Design review of a minibinder against a Rhodococcus FAS1-like dehydratase domain-containing protein

The starting design is a 67-residue, three-helix minibinder that lays its first and third helices against a FAS1-like dehydratase domain-containing protein from Rhodococcus. All structures and outcomes here come from computational prediction, and none has been measured in an experiment.

Target sequence: MRSVIGTEFASSTSFPVAESDIRRWAMAVHYPEPPPARYWDTSDGHTLTAPPDFNPFAWMTTAGPDPQPGIYDPDKNFKKLGVEGAGLTRQVNGGIEVEYGVPIRAGDVVHSSSNISALTEREGKLGLMLFTTTETIWTNQDGDEVRRTKMTIIRY

Starting binder sequence: SKREEYYLLKSALFLDAAITRSQYRSGKLSKEEAIEIAEEILDIMKEAGIDDIHLLEDVYAALNSIQ

The predicted pose of the binder on its target:
């Protein structure tokens, strides 16, 4: 397998974040309590700020309509990078680290870029185990880092 | 349409992950209940063919915070 470390395999760009999306998110995650009053502040000059766990990619992106749901393919990201996948079908959580940068505000456009940052093979009791770490970086329209995520998936 | 059903399901799963994380942290769900819900989200993603890295990251973040 040729090294694909650091090569972008996916990117997404959100539409400008709508205030109603932020409010809907806040209502959902605080239910049944009312969300903090700041989400309803309409005073002059106030820009609504999303909570840190708000995900602007929960809705449609500027890439246009996603394809119809299809067969789940865990080797999809390797194939996008032009390499043959490992053919391992089982997958478990290997850990995740999230670093937050500047907050998301209403009107922001968030760009997401994902790359494989680490790839390790280990022989275990269940046979070959593949550890893949993906780094996803979110930046806003000003180039400021919003979030950096490292997610490790163990396949076997 | 199948496209609309895909987006509706995907956005619901994003919110379910966030709600699960929030309800666990506030004590409304036990650890076991929250893990079961997060793992069910993963099963639904596989069954529906939803291969979205941002959703997977949010579900794994929820699982990691519970454990």
């Amino acid at each position: 397998m040729r090294s694909v470390i650091g090569t972008e395999f996916a990117s997404s760009t959100s539409f400008p974040v709508a205030e109603s999306d932020i409010r809907r998110w806040a209502m959902a995650v605080h239910y049944p309590e009312p969300p903090p009053a700041r989400y309803w502040d309409t005073s002059d000059g106030h820009t609504l700020t999303a909570p840190p766990d708000f995900n602007p990619f929960a809705w449609m992106t500027t890439a246009g309509p996603d394809p119809q749901p299809g067969i789940y393919d865990p080797d999809k990201n390797f194939k996008k990078l032009g390499v043959e996948g490992a053919g391992l079908t089982r997958q478990v959580n290997g850990g995740i680290e999230v670093e937050y940068g500047v907050p998301i505000r209403a009107g922001d456009v968030v760009h997401s870029s994902s790359n494989i940052s680490a790839l390790t093979e280990r022989e275990g009791k269940l046979g070959l185990m593949l550890f893949t770490t993906t780094e996803t970086i979110w930046t806003n329209q000003d180039g400021d880092e919003v979030r950096r995520t490292k997610m490790t998936i163990i396949r076997y | 349409s199948k496209r609309e059903e895909y987006y509706l399901l995907k956005s619901a799963l994003f919110l379910d992950a966030a709600i699960t994380r929030s309800q666990y942290r506030s004590g409304k769900l036990s650890k076991e209940e929250a893990i079961e819900i997060a793992e069910e989200i993963l099963d639904i993603m596989k069954e529906a063919g939803i291969d979205d890295i941002h959703l997977l990251e949010d579900v794994y973040a929820a699982l990691n915070s519970i454990q």

On helix 1, binder Phe14 rests against target Asn55, Phe57 and Ala58, while binder Leu15, Ala18, Ile19 and Ser22 follow the target helix bearing Trp25, Ala28 and Val29. Helix 3 crosses the target's strands, presenting binder His54, Glu57, Asp58 and Tyr60. Each variant is made from and compared with the reference, the best design so far. Mutations always refer to the binder.

Leu56Thr shortens a helix 3 side chain that touches target Met151. Predicted affinity is about the same, and the reference stays. Threonine still reaches Met151, which suggests that this contact does not need all of leucine's bulk.

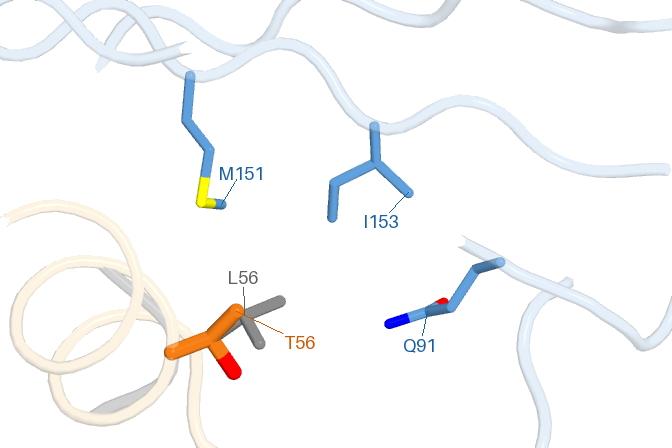
Leu56Thr is shown with the old side chain gray, the new one orange, and target Gln91, Met151 and Ile153 blue. Throughout, dashed lines are the polar contacts of just the one model drawn; a bond that most other predictions lack is treated as absent in the text.

Lys10Arg/Ala48Leu changes a helix 1 lysine with no stable partner and a helix 2 alanine that grazes target Pro69 and Gly70. Predicted affinity hardly moves, so neither is kept. Arg10 hydrogen-bonds to the backbone of target Phe57 and Trp59, and Leu48 stays peripheral. Binder Phe14 loses touch with target Phe57, possibly offsetting the new bonds.

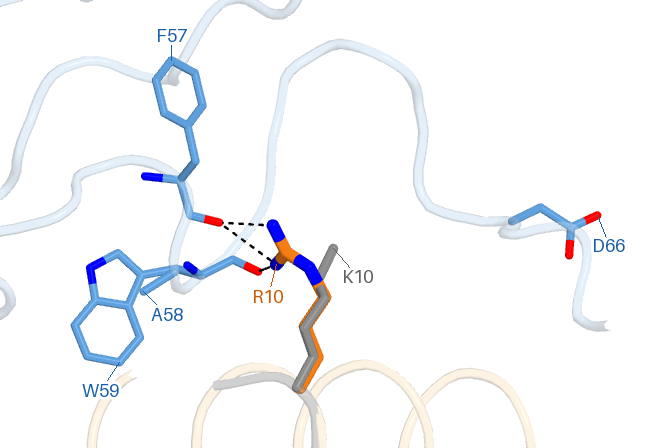
Lys10Arg is shown with target Phe57, Ala58, Trp59 and Asp66.

Glu57Thr replaces a helix 3 glutamate that hydrogen-bonds to target Thr136 and lies against Thr149 and Met151. Predicted affinity is lower. Threonine retains only the Thr149 contact, probably because it is too short to span these strands.

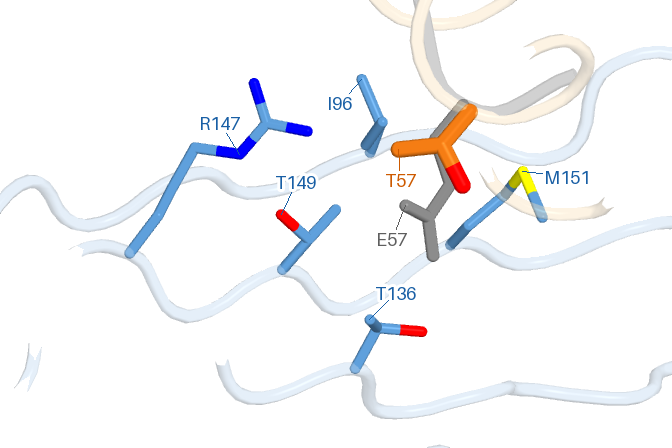
Glu57Thr is shown with target Thr136, Arg147, Thr149 and Met151.

Arg3Glu/Ser22Arg alters both ends of helix 1, where Arg3 touches target Pro65 and Ser22 hydrogen-bonds to the backbone of target Val29. Predicted affinity is higher, and this variant becomes the reference. Arg22 stays against Val29 and forms a salt bridge with target Asp53, while binder Glu57 gains one with target Arg147. Glu3 sits near the like charge of target Asp66, so Arg22 seems the likelier contributor, although the pair does not separate their effects.

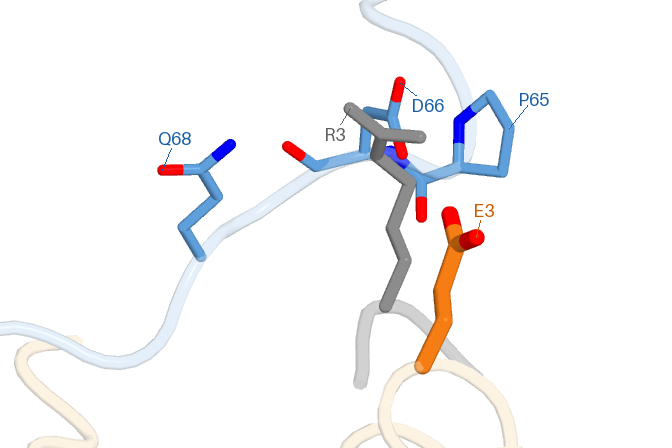
Arg3Glu is shown with target Pro65, Asp66 and Gln68.

Gly49Tyr/Glu57Ser changes a loop glycine that skims target Gly70 and the glutamate now linking target Thr136 and Arg147. The result is lower predicted affinity. Tyr49 lies along the target loop from Pro69 to Tyr72, but Ser57 scarcely reaches the strands. The added loop contact apparently cannot make up for the glutamate.

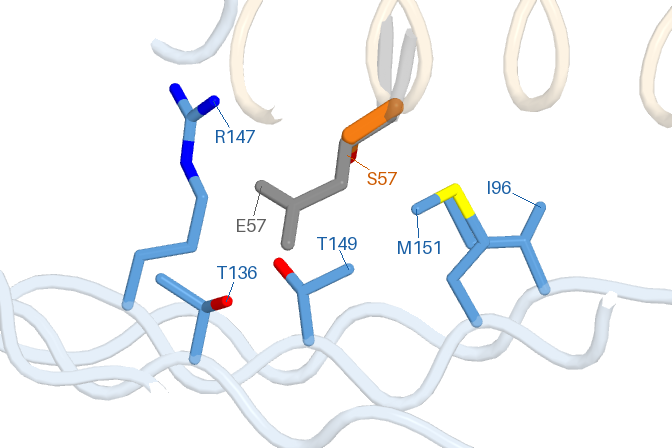
Glu57Ser is shown with target Thr136, Arg147, Thr149 and Met151.

Phe14Met/Asn64Met replaces the ring seated among target Trp25, Asn55, Phe57 and Ala58, and a helix 3 asparagine bonded to the backbone of target Ile96. Predicted affinity is much lower. Met14 misses Trp25, and Met64 touches target Gly95 and Ile96 without the hydrogen bond. Binder Arg22 and Glu57 also lose their salt bridges, so the ring may help seat the whole binder, though either mutation could contribute.

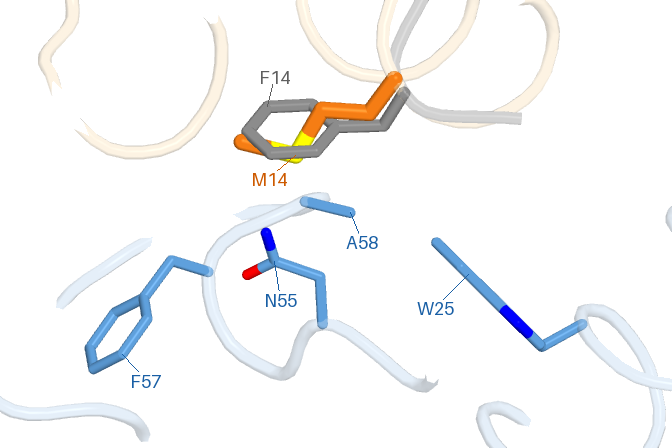
Phe14Met is shown with target Trp25, Asn55, Phe57 and Ala58.

Ile53Glu/His54Ser alters the start of helix 3, where Ile53 touches target Phe9 and His54 sits against target Phe57 and Trp138 while hydrogen-bonding to Ser112. Predicted affinity is far lower. The variant cannot be placed reliably on the target, so its contacts are unknown. Adding a charge and removing a ring plausibly both suit this aromatic patch poorly.

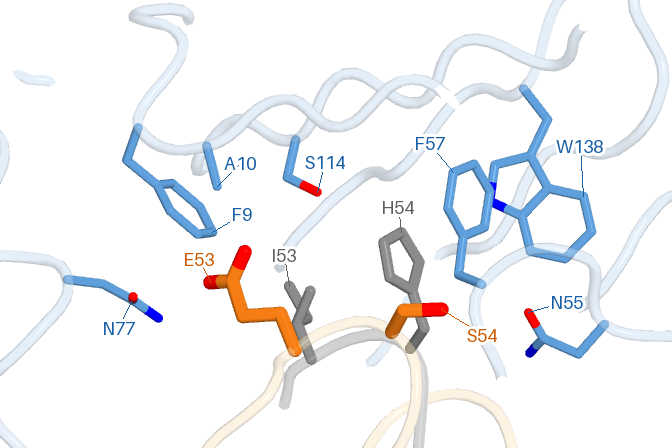
Ile53Glu/His54Ser is overlaid on the reference pose, near target Phe9, Phe57 and Trp138.

Glu3Thr/Phe14Val replaces the acid beside target Asp66 and the ring that contacts target Trp25 and Phe57. This gives much lower predicted affinity. Thr3 hydrogen-bonds to Asp66, but Val14 falls short of Phe57, and the salt bridges of binder Arg22 and Glu57 disappear again. Since the threonine contact looks favorable, loss of the ring is the more likely cause.

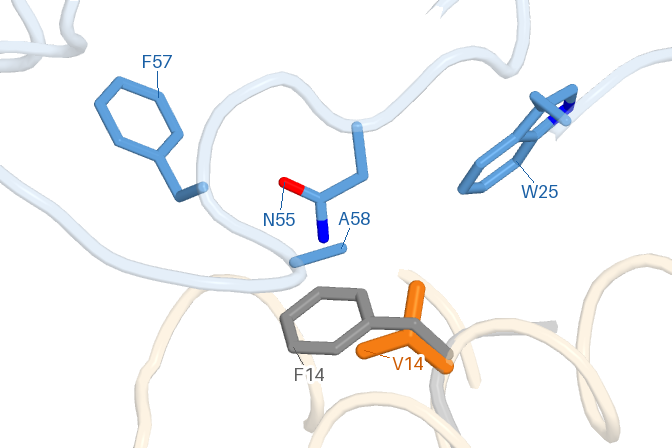
Phe14Val is shown with target Trp25, Asn55, Phe57 and Ala58.

Asp58Asn/Tyr60Phe changes an aspartate that pairs with target Arg147 and hydrogen-bonds to Asn55, and a tyrosine lying on target Asn93, Met151 and Ile153. Predicted affinity is far lower, conservative as both mutations are. Phe60 keeps the ring's contacts, whereas Asn58 loses both polar interactions, and binder Glu57 also parts from Arg147. That points to the charge at position 58 without isolating it.

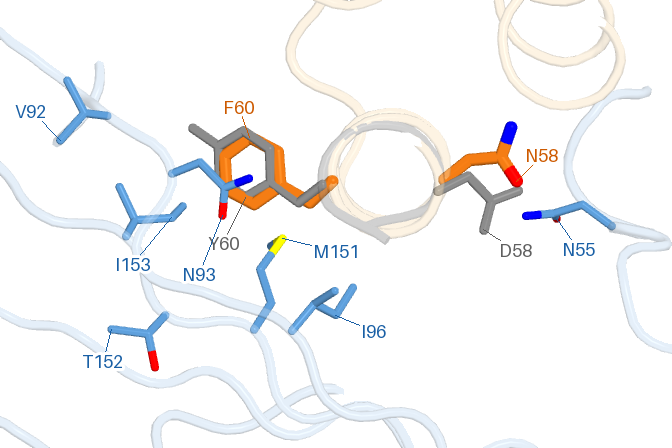
Asp58Asn/Tyr60Phe is shown with target Asn55, Asn93, Met151 and Ile153.

Tyr7Arg/Ala48Trp replaces a helix 1 tyrosine resting on target Pro65 and the alanine at the fringe of target Pro69. Predicted affinity is essentially unchanged, and the reference stands. Arg7 finds no lasting partner and Trp48 only brushes the target loop, suggesting that the tyrosine ring is dispensable and that bulk at position 48 adds little.

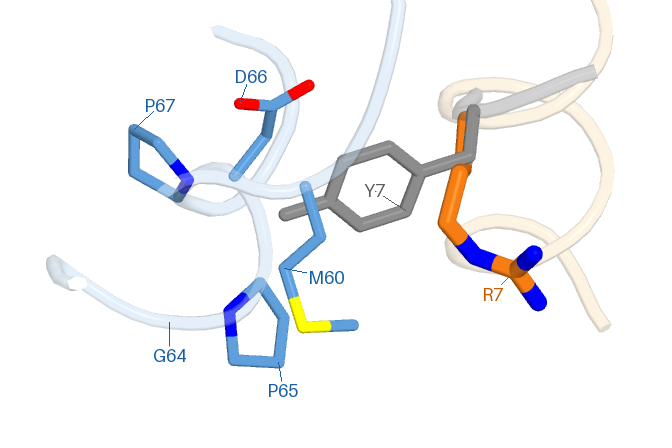
Tyr7Arg is shown with target Met60, Gly64, Pro65 and Asp66.

Asn64Phe exchanges the asparagine bonded to the backbone of target Ile96 for a ring. With predicted affinity about level, it is not carried forward. Phe64 lies against target Gly95 and Ile96, perhaps trading the hydrogen bond for nonpolar contact. This tolerance casts more suspicion on position 14 in Phe14Met/Asn64Met.

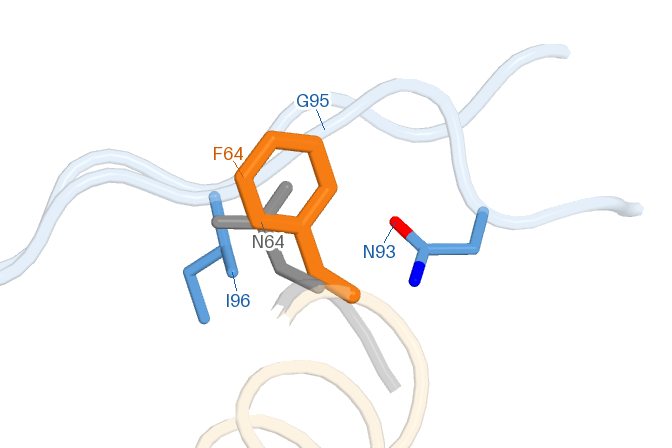
Asn64Phe is shown with target Asn93, Gly95 and Ile96.

Glu57Phe puts a ring in place of the carboxylate that engages target Thr136 and Arg147. Predicted affinity comes out much lower. The ring touches target Ile96, Val98, Arg147, Thr149 and Met151, but the glutamate's polar bonds are gone, as are the salt bridges of binder Asp58 and Arg22. Nonpolar contact appears to be a poor substitute for charge pairing here.

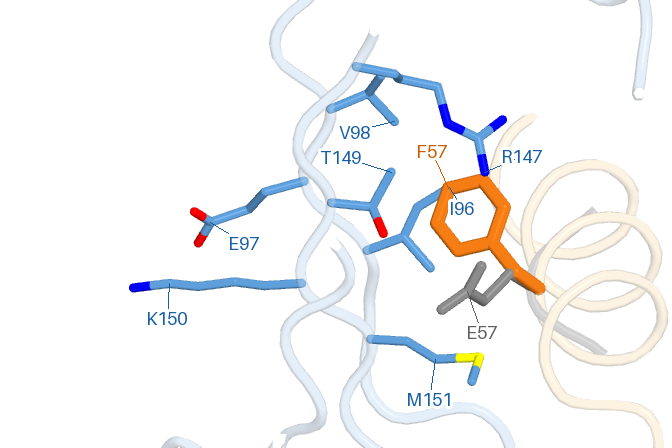
Glu57Phe is shown with target Ile96, Val98, Arg147, Thr149 and Met151.

Tyr60Trp enlarges the ring lying on target Asn93, Met151 and Ile153. There is no clear change in predicted affinity, so tyrosine stays. Trp60 keeps those contacts and adds target Val92, suggesting that this surface accommodates either aromatic residue.

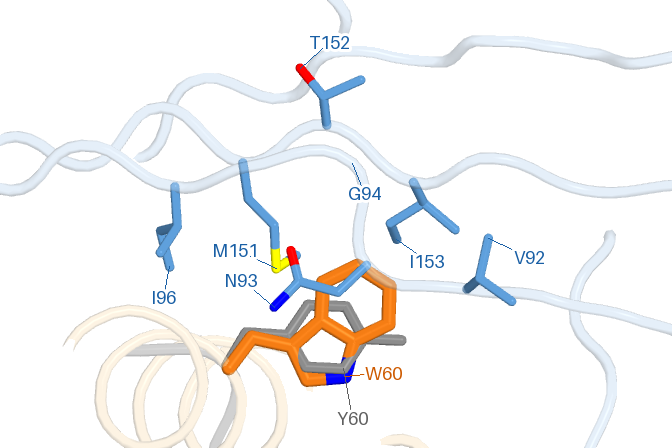
Tyr60Trp is shown with target Val92, Asn93, Met151 and Ile153.

Arg22Ser/His54Phe replaces the arginine paired with target Asp53 and the histidine bonded to target Ser112. Predicted affinity is much lower. Ser22 regains its bond to the backbone of target Val29 but cannot form the salt bridge. Phe54 keeps the histidine's neighbors without the hydrogen bond. Either polar loss could explain the result.

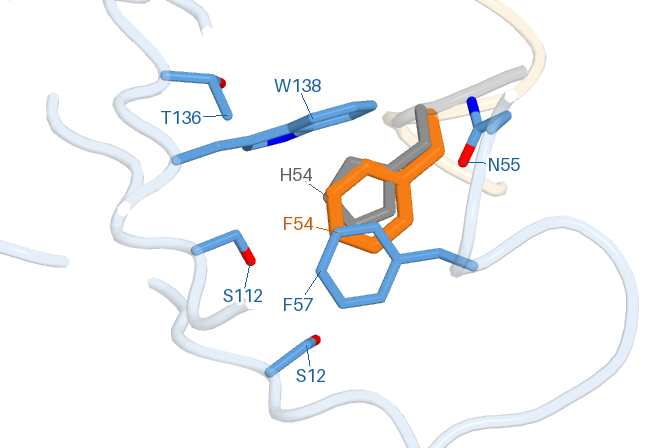
His54Phe is shown with target Ser12, Phe57, Ser112 and Trp138.

Ile53Phe/Glu57Lys changes the isoleucine on target Phe9 and the glutamate between target Thr136 and Arg147. The variant has far lower predicted affinity. Phe53 extends to target Thr134 and Met151, but Lys57 makes neither of the glutamate's polar bonds, and binder His54 lets go of target Ser112. A positive charge near Arg147 is a likely cause, though the larger Phe53 may share responsibility.

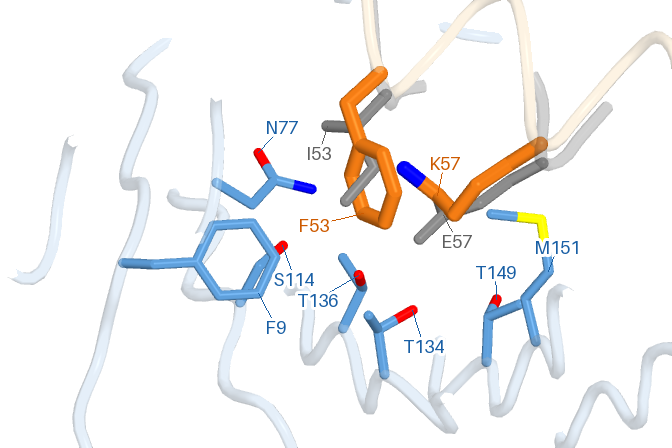
Ile53Phe/Glu57Lys is shown with target Phe9, Thr134, Thr136 and Met151.

Tyr7Asn swaps the ring on target Pro65 for a small amide. Predicted affinity is higher, making this the reference. Asn7 contacts target Thr61, and across the interface binder Tyr60 gains a hydrogen bond to target Gln91. A short polar residue may fit this target loop better than tyrosine or arginine, though the contacts explain the gain only partly.

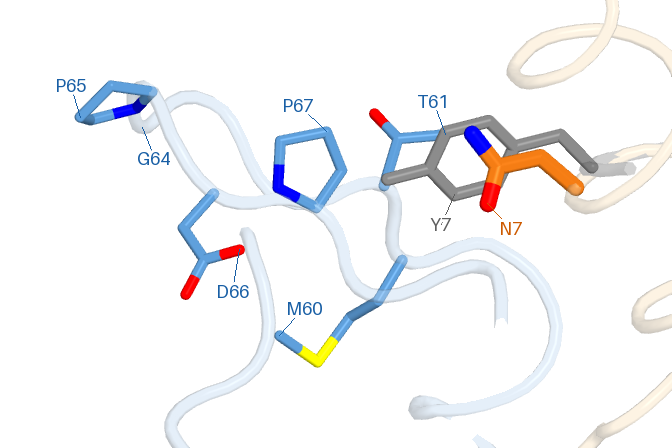
Tyr7Asn is shown with target Met60, Thr61, Gly64 and Pro65.

Lys10Arg/Ser65Glu changes a lysine that grazes target Met60 and a helix 3 serine with no persistent target contact. Predicted affinity stays about the same, and neither is adopted. Arg10 bonds to the backbone of target Phe57 and Met60, Glu65 remains unengaged, and binder Tyr60 loses its bond to target Gln91. The arginine's backbone bonds again seem to bring no net benefit.

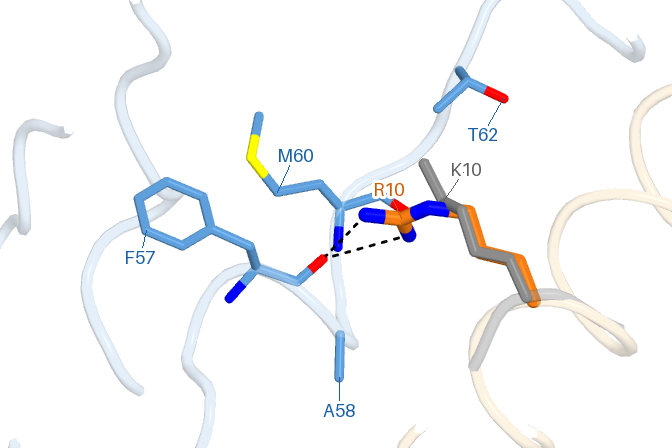
Lys10Arg is shown with target Phe57, Ala58, Met60 and Thr62.

Arg22Met/Tyr60Val replaces the partner of target Asp53 and the tyrosine that meets target Gln91, Asn93, Met151 and Ile153. Predicted affinity is far lower. The modelled placement is too uncertain to yield contacts. Removing a salt bridge from one helix and a broad ring from the other may loosen both.

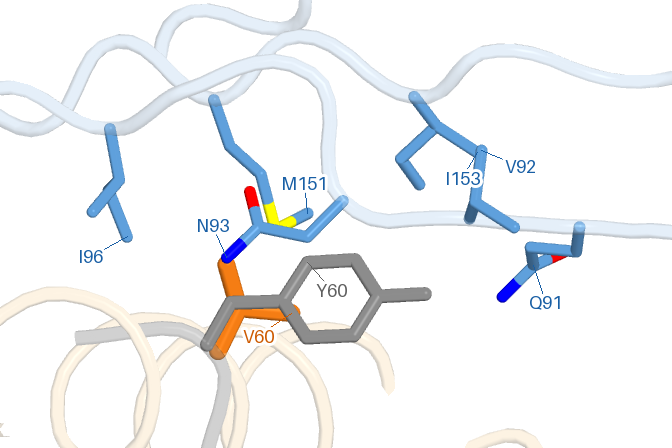
Tyr60Val is overlaid on the reference pose, near target Gln91, Asn93, Met151 and Ile153.

Phe14His/Tyr60Thr changes the ring beside target Trp25 and Phe57 and the ring over target Asn93 and Ile153. Predicted affinity is lower. His14 retains only target Trp25 and Ala58, Thr60 touches only target Ile96 and Met151, and binder Glu57 loses its salt bridge. Both sites are probably underfilled, but their shares cannot be separated.

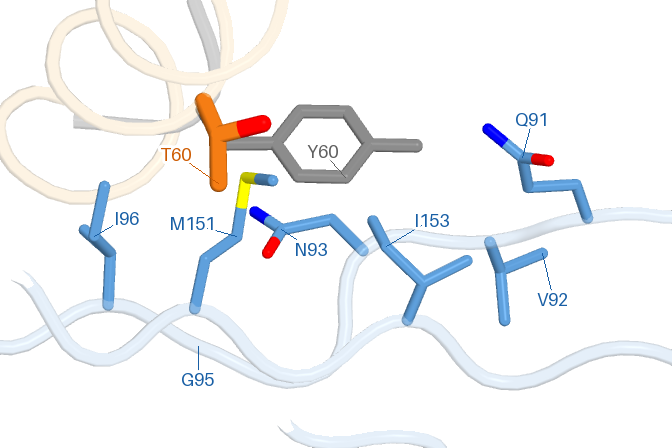
Tyr60Thr is shown with target Asn93, Ile96, Met151 and Ile153.

The best design overall is Arg3Glu/Tyr7Asn/Ser22Arg, which has much higher predicted affinity than the start and a confidently modelled interface.

Final binder sequence: SKEEEYNLLKSALFLDAAITRRQYRSGKLSKEEAIEIAEEILDIMKEAGIDDIHLLEDVYAALNSIQ

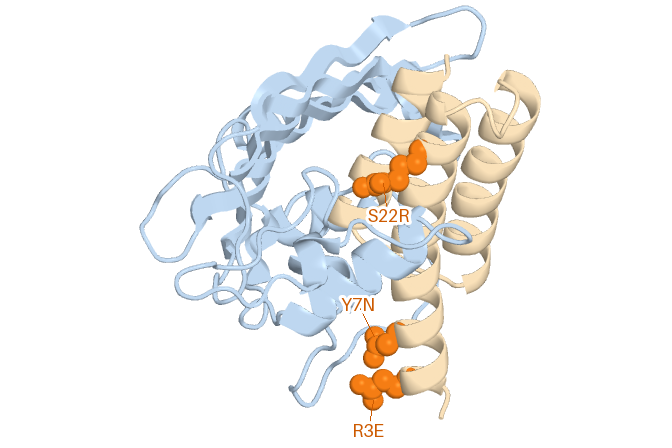
The final complex is shown with the target pale blue, the binder pale orange, and the side chains of Arg3Glu, Tyr7Asn and Ser22Arg as orange spheres.

The predictions favor a binder whose third helix presents acids, Glu57 and Asp58, to target Arg147, with hydrogen bonds to target Thr136 and Asn55. The evidence is firmest for Glu57, where single mutations lower predicted affinity. Paired mutations also support keeping binder Ile53 and His54 against the target's aromatic patch, phenylalanine at position 14, and Arg22 within reach of target Asp53. Binder position 60 appears to need a broad aromatic ring, either tyrosine or tryptophan, while position 7 does best with the small, polar asparagine.

Binder positions 10, 48, 56, 64 and 65 tolerate the mutations tried without a clear predicted gain. The changes to avoid are those that neutralize or reverse the helix 3 acids, shrink the rings at positions 14 and 60, or give up the polar bonds of Arg22, His54 and Glu57 in exchange for nonpolar contact.